# Nanobody substitutions against a Eubacteriales GNAT family acetyltransferase

Target, an acetyltransferase (GNAT) family protein from Eubacteriales: MNFRHKISIPIEEEAEYIGNMLLQFNLKSKPLTQEKPFISINRCIKDENGEVIGGILACMALWHTLSIDTLWVKEEFRNQGIANQLLIIVEDKAISMGCYIAYLSTYDFQAKDFYLKKGYEIFGVLEDCPKGHRLYHLCKRL

Starting nanobody, numbered sequentially along the chain: DVQLQASGGGSVQAGGSLRLSCVASQNIETFLRMGWYRQVPGSQRERVALIIEYGTKYAGSVEGRFTISRDNAKNSIYLQMNNLKPEDSAVYYCRAEGVGDYWGQGTQVTVSS

Backbone model:
Amino acid sequence: MNFRHKISIPIEEEAEYIGNMLLQFNLKSKPLTQEKPFISINRCIKDENGEVIGGILACMALWHTLSIDTLWVKEEFRNQGIANQLLIIVEDKAISMGCYIAYLSTYDFQAKDFYLKKGYEIFGVLEDCPKGHRLYHLCKRL
Amino acid sequence: DVQLQASGGGSVQAGGSLRLSCVASQNIETFLRMGWYRQVPGSQRERVALIIEYGTKYAGSVEGRFTISRDNAKNSIYLQMNNLKPEDSAVYYCRAEGVGDYWGQGTQVTVSS
């Protein structure tokens, strides 16, 4: 029996290999400007008992670009400026490390106007993500 | 509620200097970020200078000519503007960010040729 190439579902290790090979290809074209490909810039805020009440998860990626993945504040602590402070702290840390641009995505049922007030600009809109709703893509020069 | 009062604007000939002041109604050490912005009529407000935990940052058009500083004892930030150019003419606003986001009322700077 003669088999050429077999298409299959990768295990986690194989998926990581595939991702790393694309990364290596991209880095030939545009070498890293930072020490590691991905450097986390995460912050959280806790209450008096040490329980997490909010946080921001972000990453300095490849070429001093800041990717903001998650900004969340527990419902009972909202409208107290916590999201403002978390965003400022991560942006300012990123600036100190040499980041020059930040980007994120947010749904129309989240807080698009919050980011617009913070100086983010919409550069793309994906309609029907989910159906009947929009996903906004935003960026900001740091 | 925080109030910011900007002052020190005026008219000056090109090559001159001005020093802007912004006085806060509360301790400025409570803010994470403070800065100066400017606006020409019909344009968006642009960031001129920023002071954060890690230092200062300037717009490229003012680098080397403008210096932002602060005096915690006076609850104030300043913008020293040297070698002024006609294109620096604008209304200048101070801003303070932390829990809230606050703007001063602005002070006019006019630089004549």

All structures and binding outcomes here are computational predictions, and none has been measured experimentally.

## CDR1 and CDR3 near target N84–I89 and K118

The nanobody substitution D101→E, in CDR3, is predicted to weaken binding relative to the starting design, which serves as the reference until a variant surpasses it. D101 only grazes target K118, whereas the longer glutamate rests against it and forms a salt bridge. That pairing looks favorable, so the contacts do not explain the result.

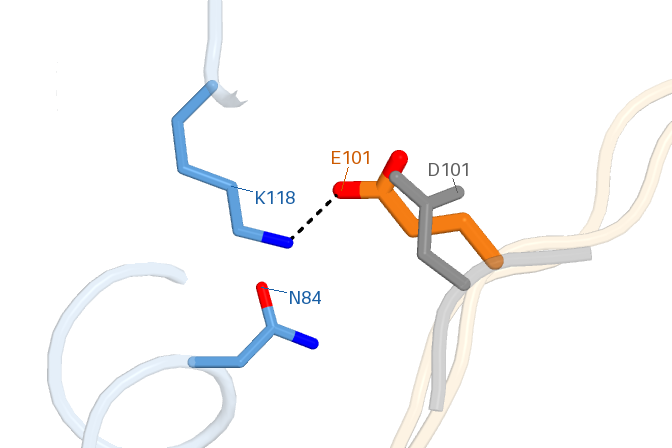
D101→E beside target N84 and K118, with the old side chain in gray, the new one in orange and target residues in blue. Throughout, dashed lines are the polar contacts of just the one model drawn; the description keeps to bonds found in a majority of the models.

With L32→P in CDR1, the modelled interaction gets much weaker. Leucine lies against target Q85, I88 and I89, while proline reaches only I88. Reduced coverage of this largely hydrophobic patch is a likely cause, and proline may also constrain the loop.

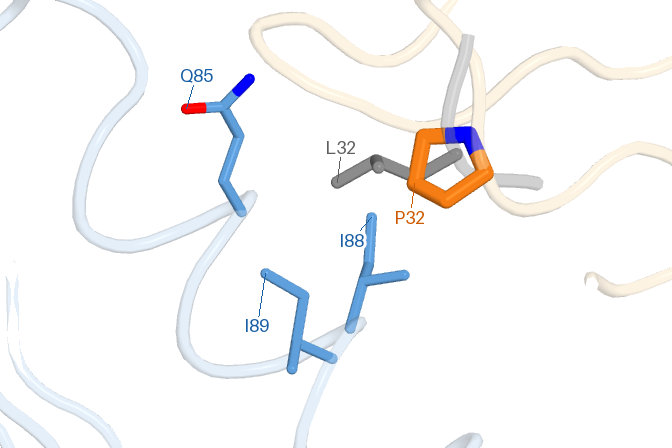
L32→P with target Q85, I88 and I89.

The CDR3 variant V99→F scores below the reference. Phenylalanine settles against target G81 and Q85, but the backbone hydrogen bond from position 99 to target N84 disappears. The added surface contact brings no net benefit in the model.

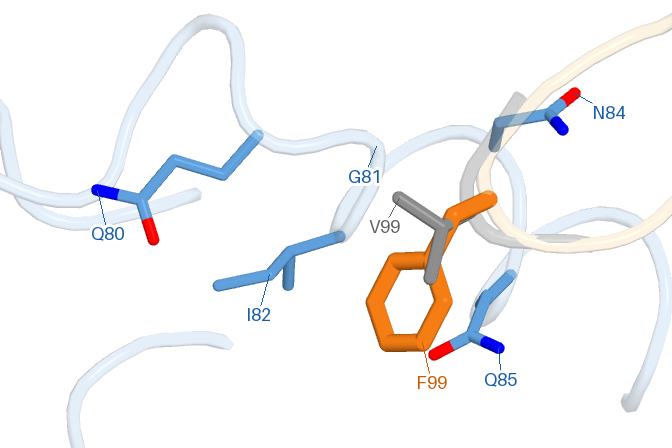
V99→F near target G81, N84 and Q85.

V99→R, at the same position, is predicted to be neutral and is not retained. Arginine keeps the backbone hydrogen bond to target N84, adds packing against G81 and Q85, and hydrogen bonds to Q85. The site apparently accommodates a long, flexible polar side chain without rewarding it.

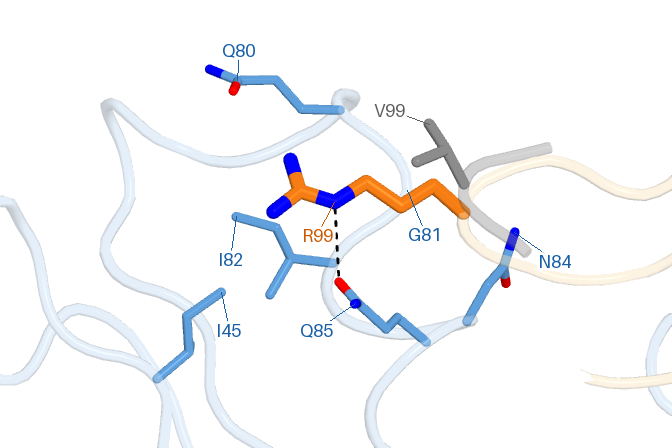
V99→R near target Q80, G81, N84 and Q85.

In CDR1, L32→F is predicted to be strongly deleterious. Whereas leucine fits against target Q85, I88 and I89, the phenylalanine variant cannot be placed reliably on the target. Taken with proline, this suggests that the patch selects for shape as well as hydrophobicity.

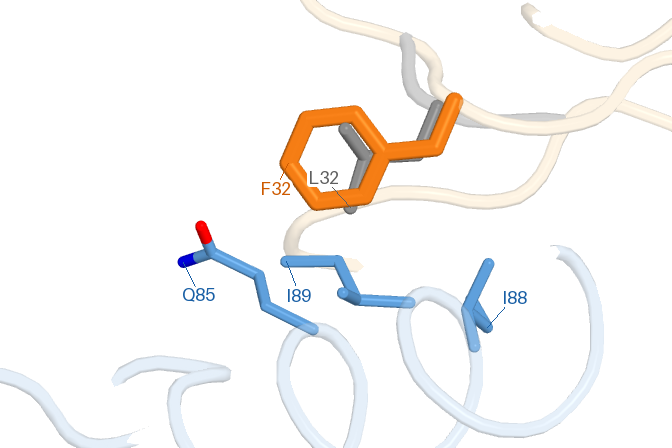
L32→F with target Q85, I88 and I89.

G100→N in CDR3 is predicted to strengthen binding, and this variant becomes the reference. Like glycine, asparagine makes only marginal contact with target N84. Its neighbors change, however: binder D101 gains a hydrogen bond to N84, while binder V99 loses its backbone bond to that residue. The benefit may therefore be indirect, with a less flexible residue favoring a different arrangement of the loop.

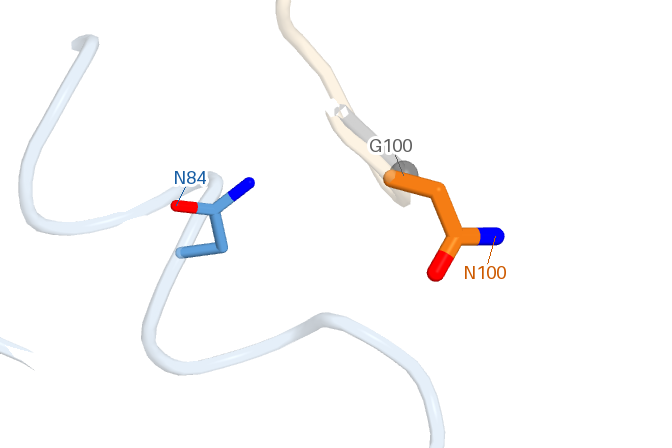
G100→N beside target N84.

The adjacent substitution D101→Y has a large negative predicted effect. In the new reference, D101 hydrogen bonds to target N84 and forms a salt bridge with target K118, while the tyrosine variant yields no dependable binding geometry. Loss of the charge may contribute, but glutamate also scored lower, which suggests that the short reach of aspartate matters too.

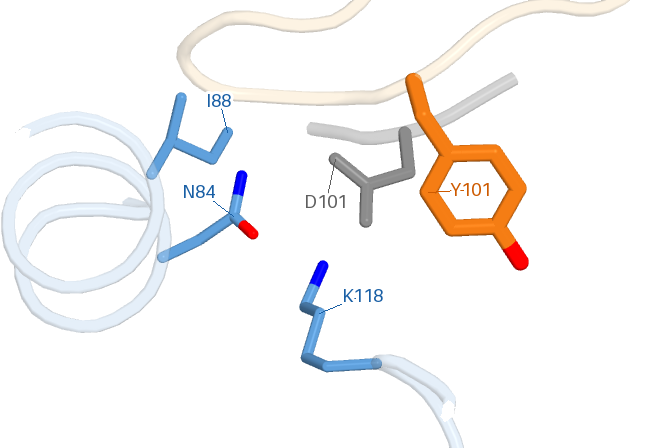
D101→Y with target N84, I88 and K118.

## CDR2 near target D92–S96 and L142

Y54→W in CDR2 scores below the reference. Both rings lie against target D92, K93 and S96, so the contacts offer no clear explanation. The larger indole may fit this polar stretch of helix less well.

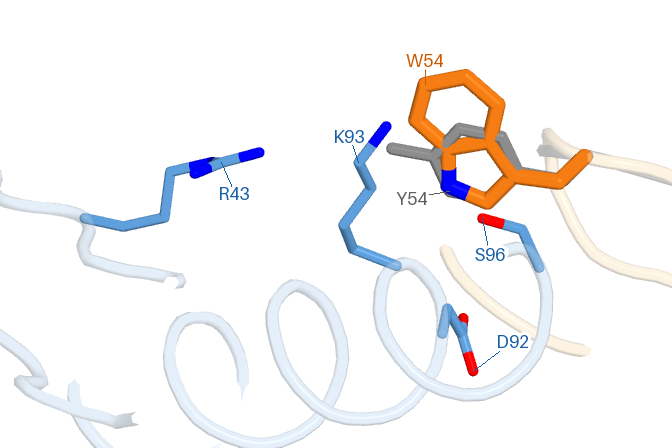
Y54→W with target R43, D92, K93 and S96.

The modelled interaction gets weaker with I52→G. Isoleucine packs against target D92 and I95, whereas glycine scarcely reaches D92. Elsewhere, binder R47 gains packing against target L142, the binder E53 backbone hydrogen bonds to target D92, and binder Y54 bonds to target R43, but binder R33 loses its salt bridge to D92. Isoleucine may thus help position its neighbors as well as touching the target itself.

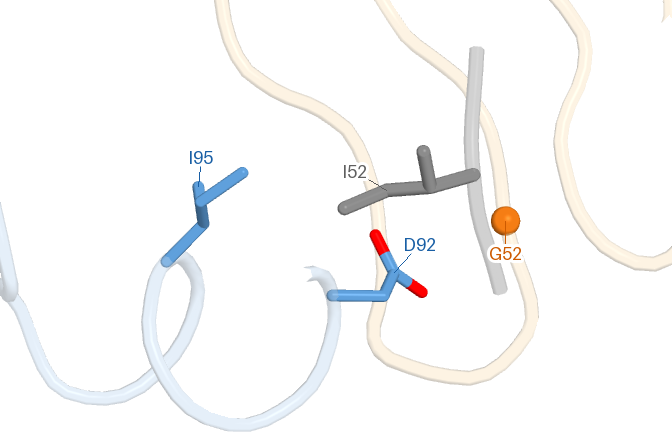
I52→G beside target D92 and I95.

K57→Y is predicted to be beneficial and joins G100→N in the reference. Lysine hydrogen bonds to the backbone of target L142, while tyrosine instead rests on target I95. The binder's framework residue R47 also loses its hydrogen bond to the L142 backbone. Covering a hydrophobic side chain with an aromatic ring plausibly outweighs these polar bonds, which must compete with water at the end of the target chain.

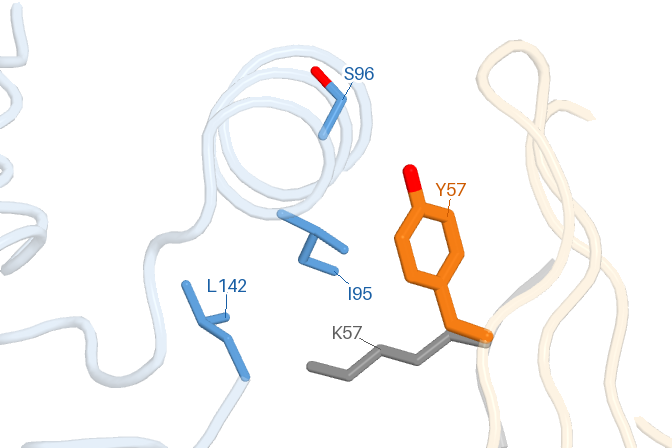
K57→Y with target I95, S96 and L142.

## CDR1 near target E91 and D92

R33→D in CDR1 is predicted to weaken binding greatly. Arginine lies along target I88 and forms salt bridges with E91 and D92, despite the like charges of target K118 and K140 nearby. The aspartate variant has no reliably modelled complex, consistent with placing a short acidic side chain opposite an acidic patch.

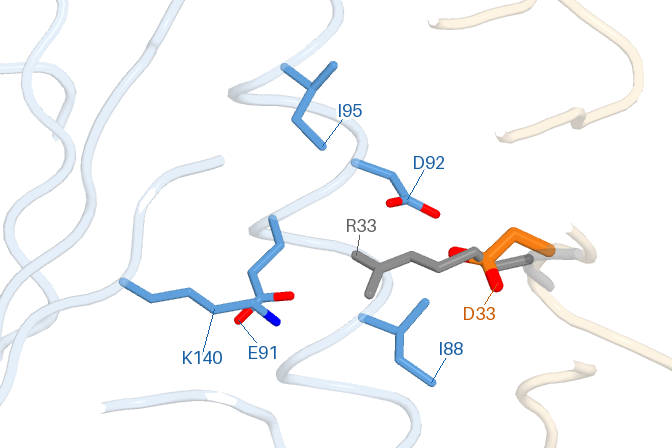
R33→D superimposed on the reference pose, with target I88, E91, D92 and K140.

The R33→W variant scores far below the reference, and its placement on the target is uncertain. Tryptophan could in principle cover target I88, but it has no positive charge to pair with E91 and D92 as arginine does.

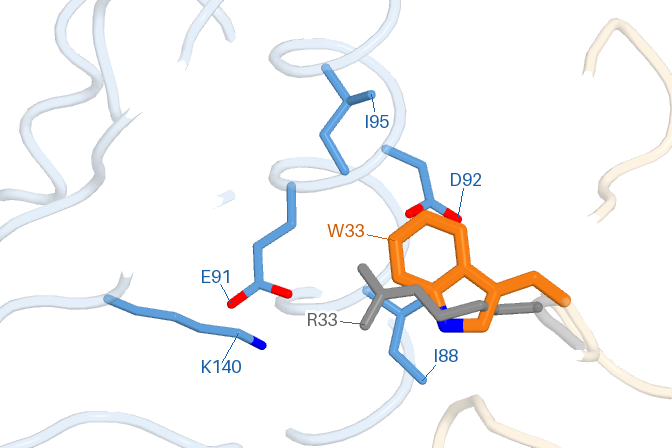
R33→W overlaid on the reference pose, with target I88, E91, D92 and I95.

For R33→Y, the predicted effect is strongly negative, again without a trustworthy binding geometry. A hydroxyl able to donate a hydrogen bond is apparently no replacement for the salt bridges to target E91 and D92. Together, these substitutions point to a need for a long, positively charged side chain.

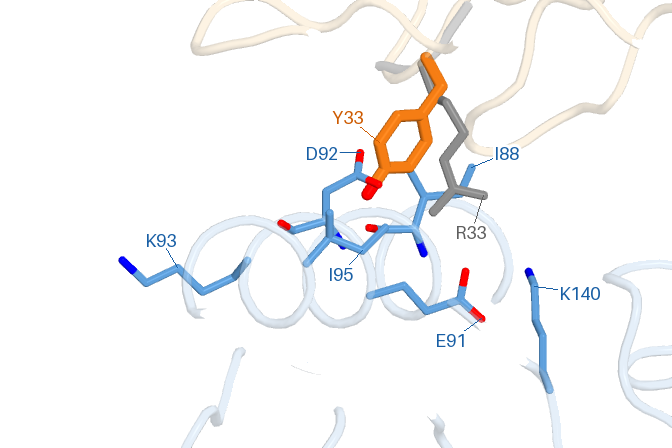
R33→Y placed on the reference pose, with target I88, E91, D92 and K93.

## The CDR loops along target G81–S96

G98→S in CDR3 makes the modelled interaction much weaker. Position 98 keeps its backbone hydrogen bond to target N84, and binder V99 gains a backbone bond to N84 and packing against target G81. However, binder D101 loses its hydrogen bond to N84 and its salt bridge to target K118, and binder L32 loses contact with target I89. Even a small side chain here appears to shift the loop and disturb contacts as far away as CDR1.

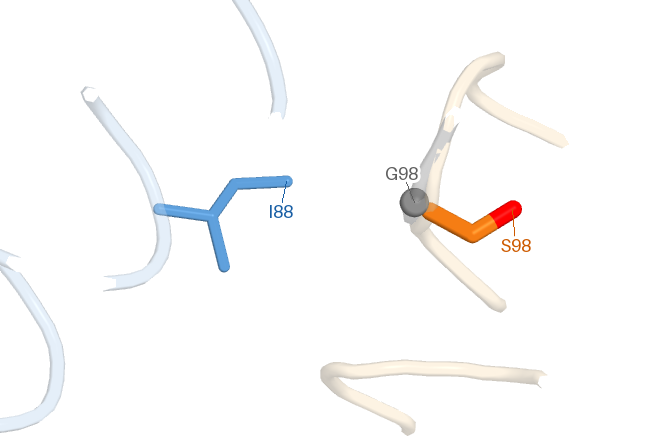
G98→S beside target I88.

V99→F, now in the background of G100→N/K57→Y, is predicted to be deleterious. Valine here touches target Q85, and phenylalanine keeps that contact while adding G81 and a backbone hydrogen bond to N84. Since phenylalanine scores lower whether this bond is lost or gained, the contacts do not account for its effect.

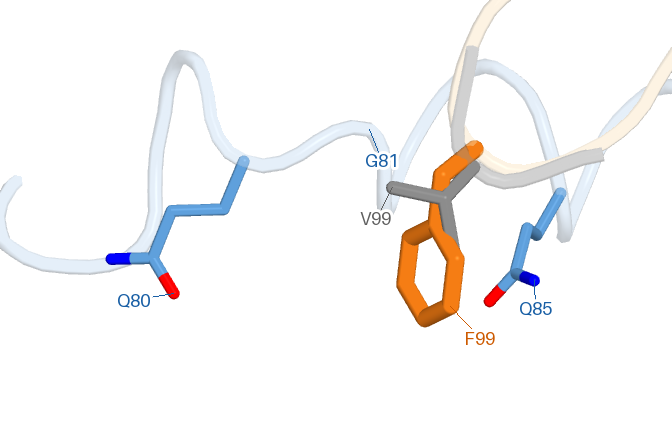
V99→F with target Q80, G81 and Q85.

In CDR2, Y54→M is predicted to weaken binding. Methionine retains contact with target D92 and S96 but loses K93. Gains elsewhere do not compensate: binder R47 hydrogen bonds to the target L142 backbone, binder Y57 meets target S96, and binder E97 meets target I88. As tryptophan also scored lower, the size and polar tip of tyrosine may suit this surface particularly well.

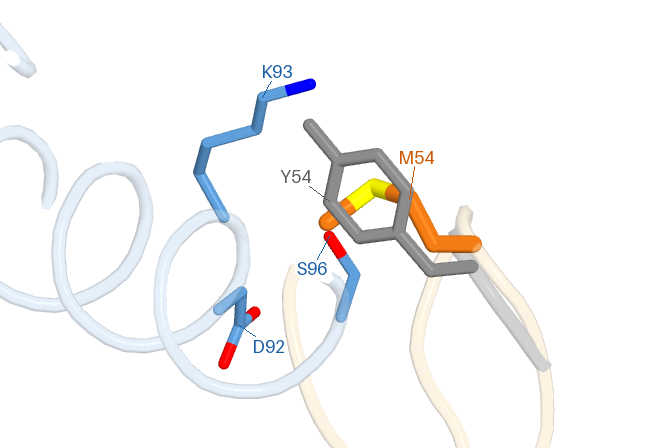
Y54→M with target D92, K93 and S96.

The predicted effect of L32→T in CDR1 is negative. The packing of leucine against target Q85, I88 and I89 gives way to glancing contact with I88 and D92. Threonine is probably too short and polar to cover the patch.

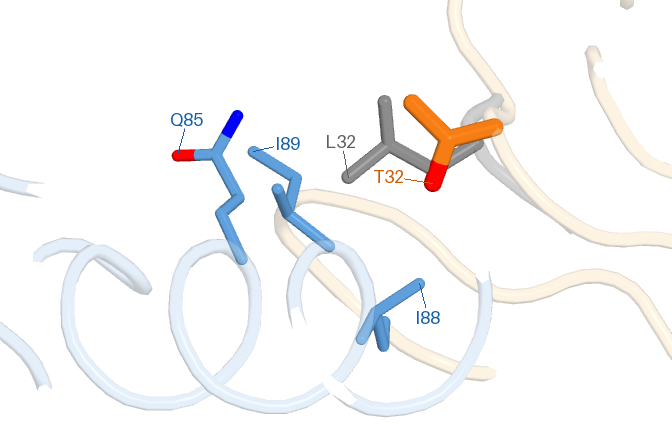
L32→T with target Q85, I88 and I89.

The CDR2 variant I52→L scores far below the reference. Isoleucine now packs only against target D92, and leucine adds I95. Binder R47 also gains packing and a hydrogen bond with the backbone at target L142, and binder E97 gains packing against target I88. These additions do not explain the drop, although the leucine and glycine results both fit a preference for the β-branched shape of isoleucine.

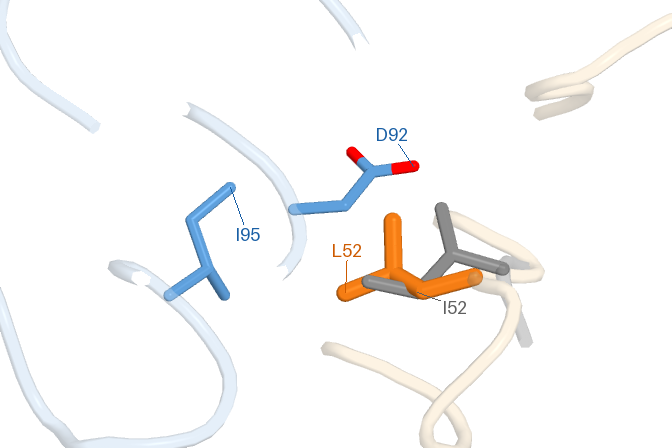
I52→L beside target D92 and I95.

## The interface as a whole

The best design carries G100→N/K57→Y. It scores far above the starting nanobody, and its interface is predicted with confidence.

Final sequence: DVQLQASGGGSVQAGGSLRLSCVASQNIETFLRMGWYRQVPGSQRERVALIIEYGTYYAGSVEGRFTISRDNAKNSIYLQMNNLKPEDSAVYYCRAEGVNDYWGQGTQVTVSS

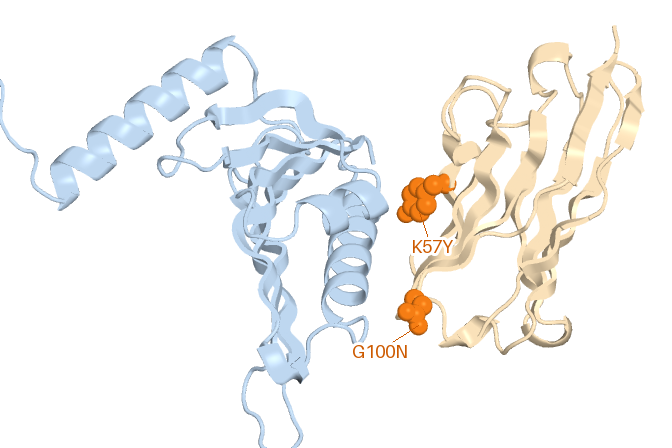
The final complex, with the target in pale blue, the binder in pale orange and the G100→N/K57→Y side chains as orange spheres.

The predictions favor a binder that covers the hydrophobic residues of the target helix spanning N84–S96 and pairs with the charges around them. In CDR1, this means leucine at 32 against target Q85, I88 and I89, and arginine at 33 reaching target E91 and D92. In CDR2, they favor isoleucine at 52 against target D92, tyrosine at 54 across target D92, K93 and S96, and tyrosine at 57 on target I95.

In CDR3, the preferred residues are glycine at 98, whose backbone bonds to target N84, valine at 99 beside target Q85, asparagine at 100, probably for loop shape, and aspartate at 101 for target N84 and K118. Arginine at 99 is tolerated in the starting background. Binder E97 also pairs with K118, although no variant tests it.

The predictions argue against replacing binder R33, adding a side chain at 98, placing aromatic rings at 32, 99 or 101, and assuming that conservative substitutions at 52, 54 or 101 are safe. Additional contacts alone are a poor guide to predicted binding on this surface.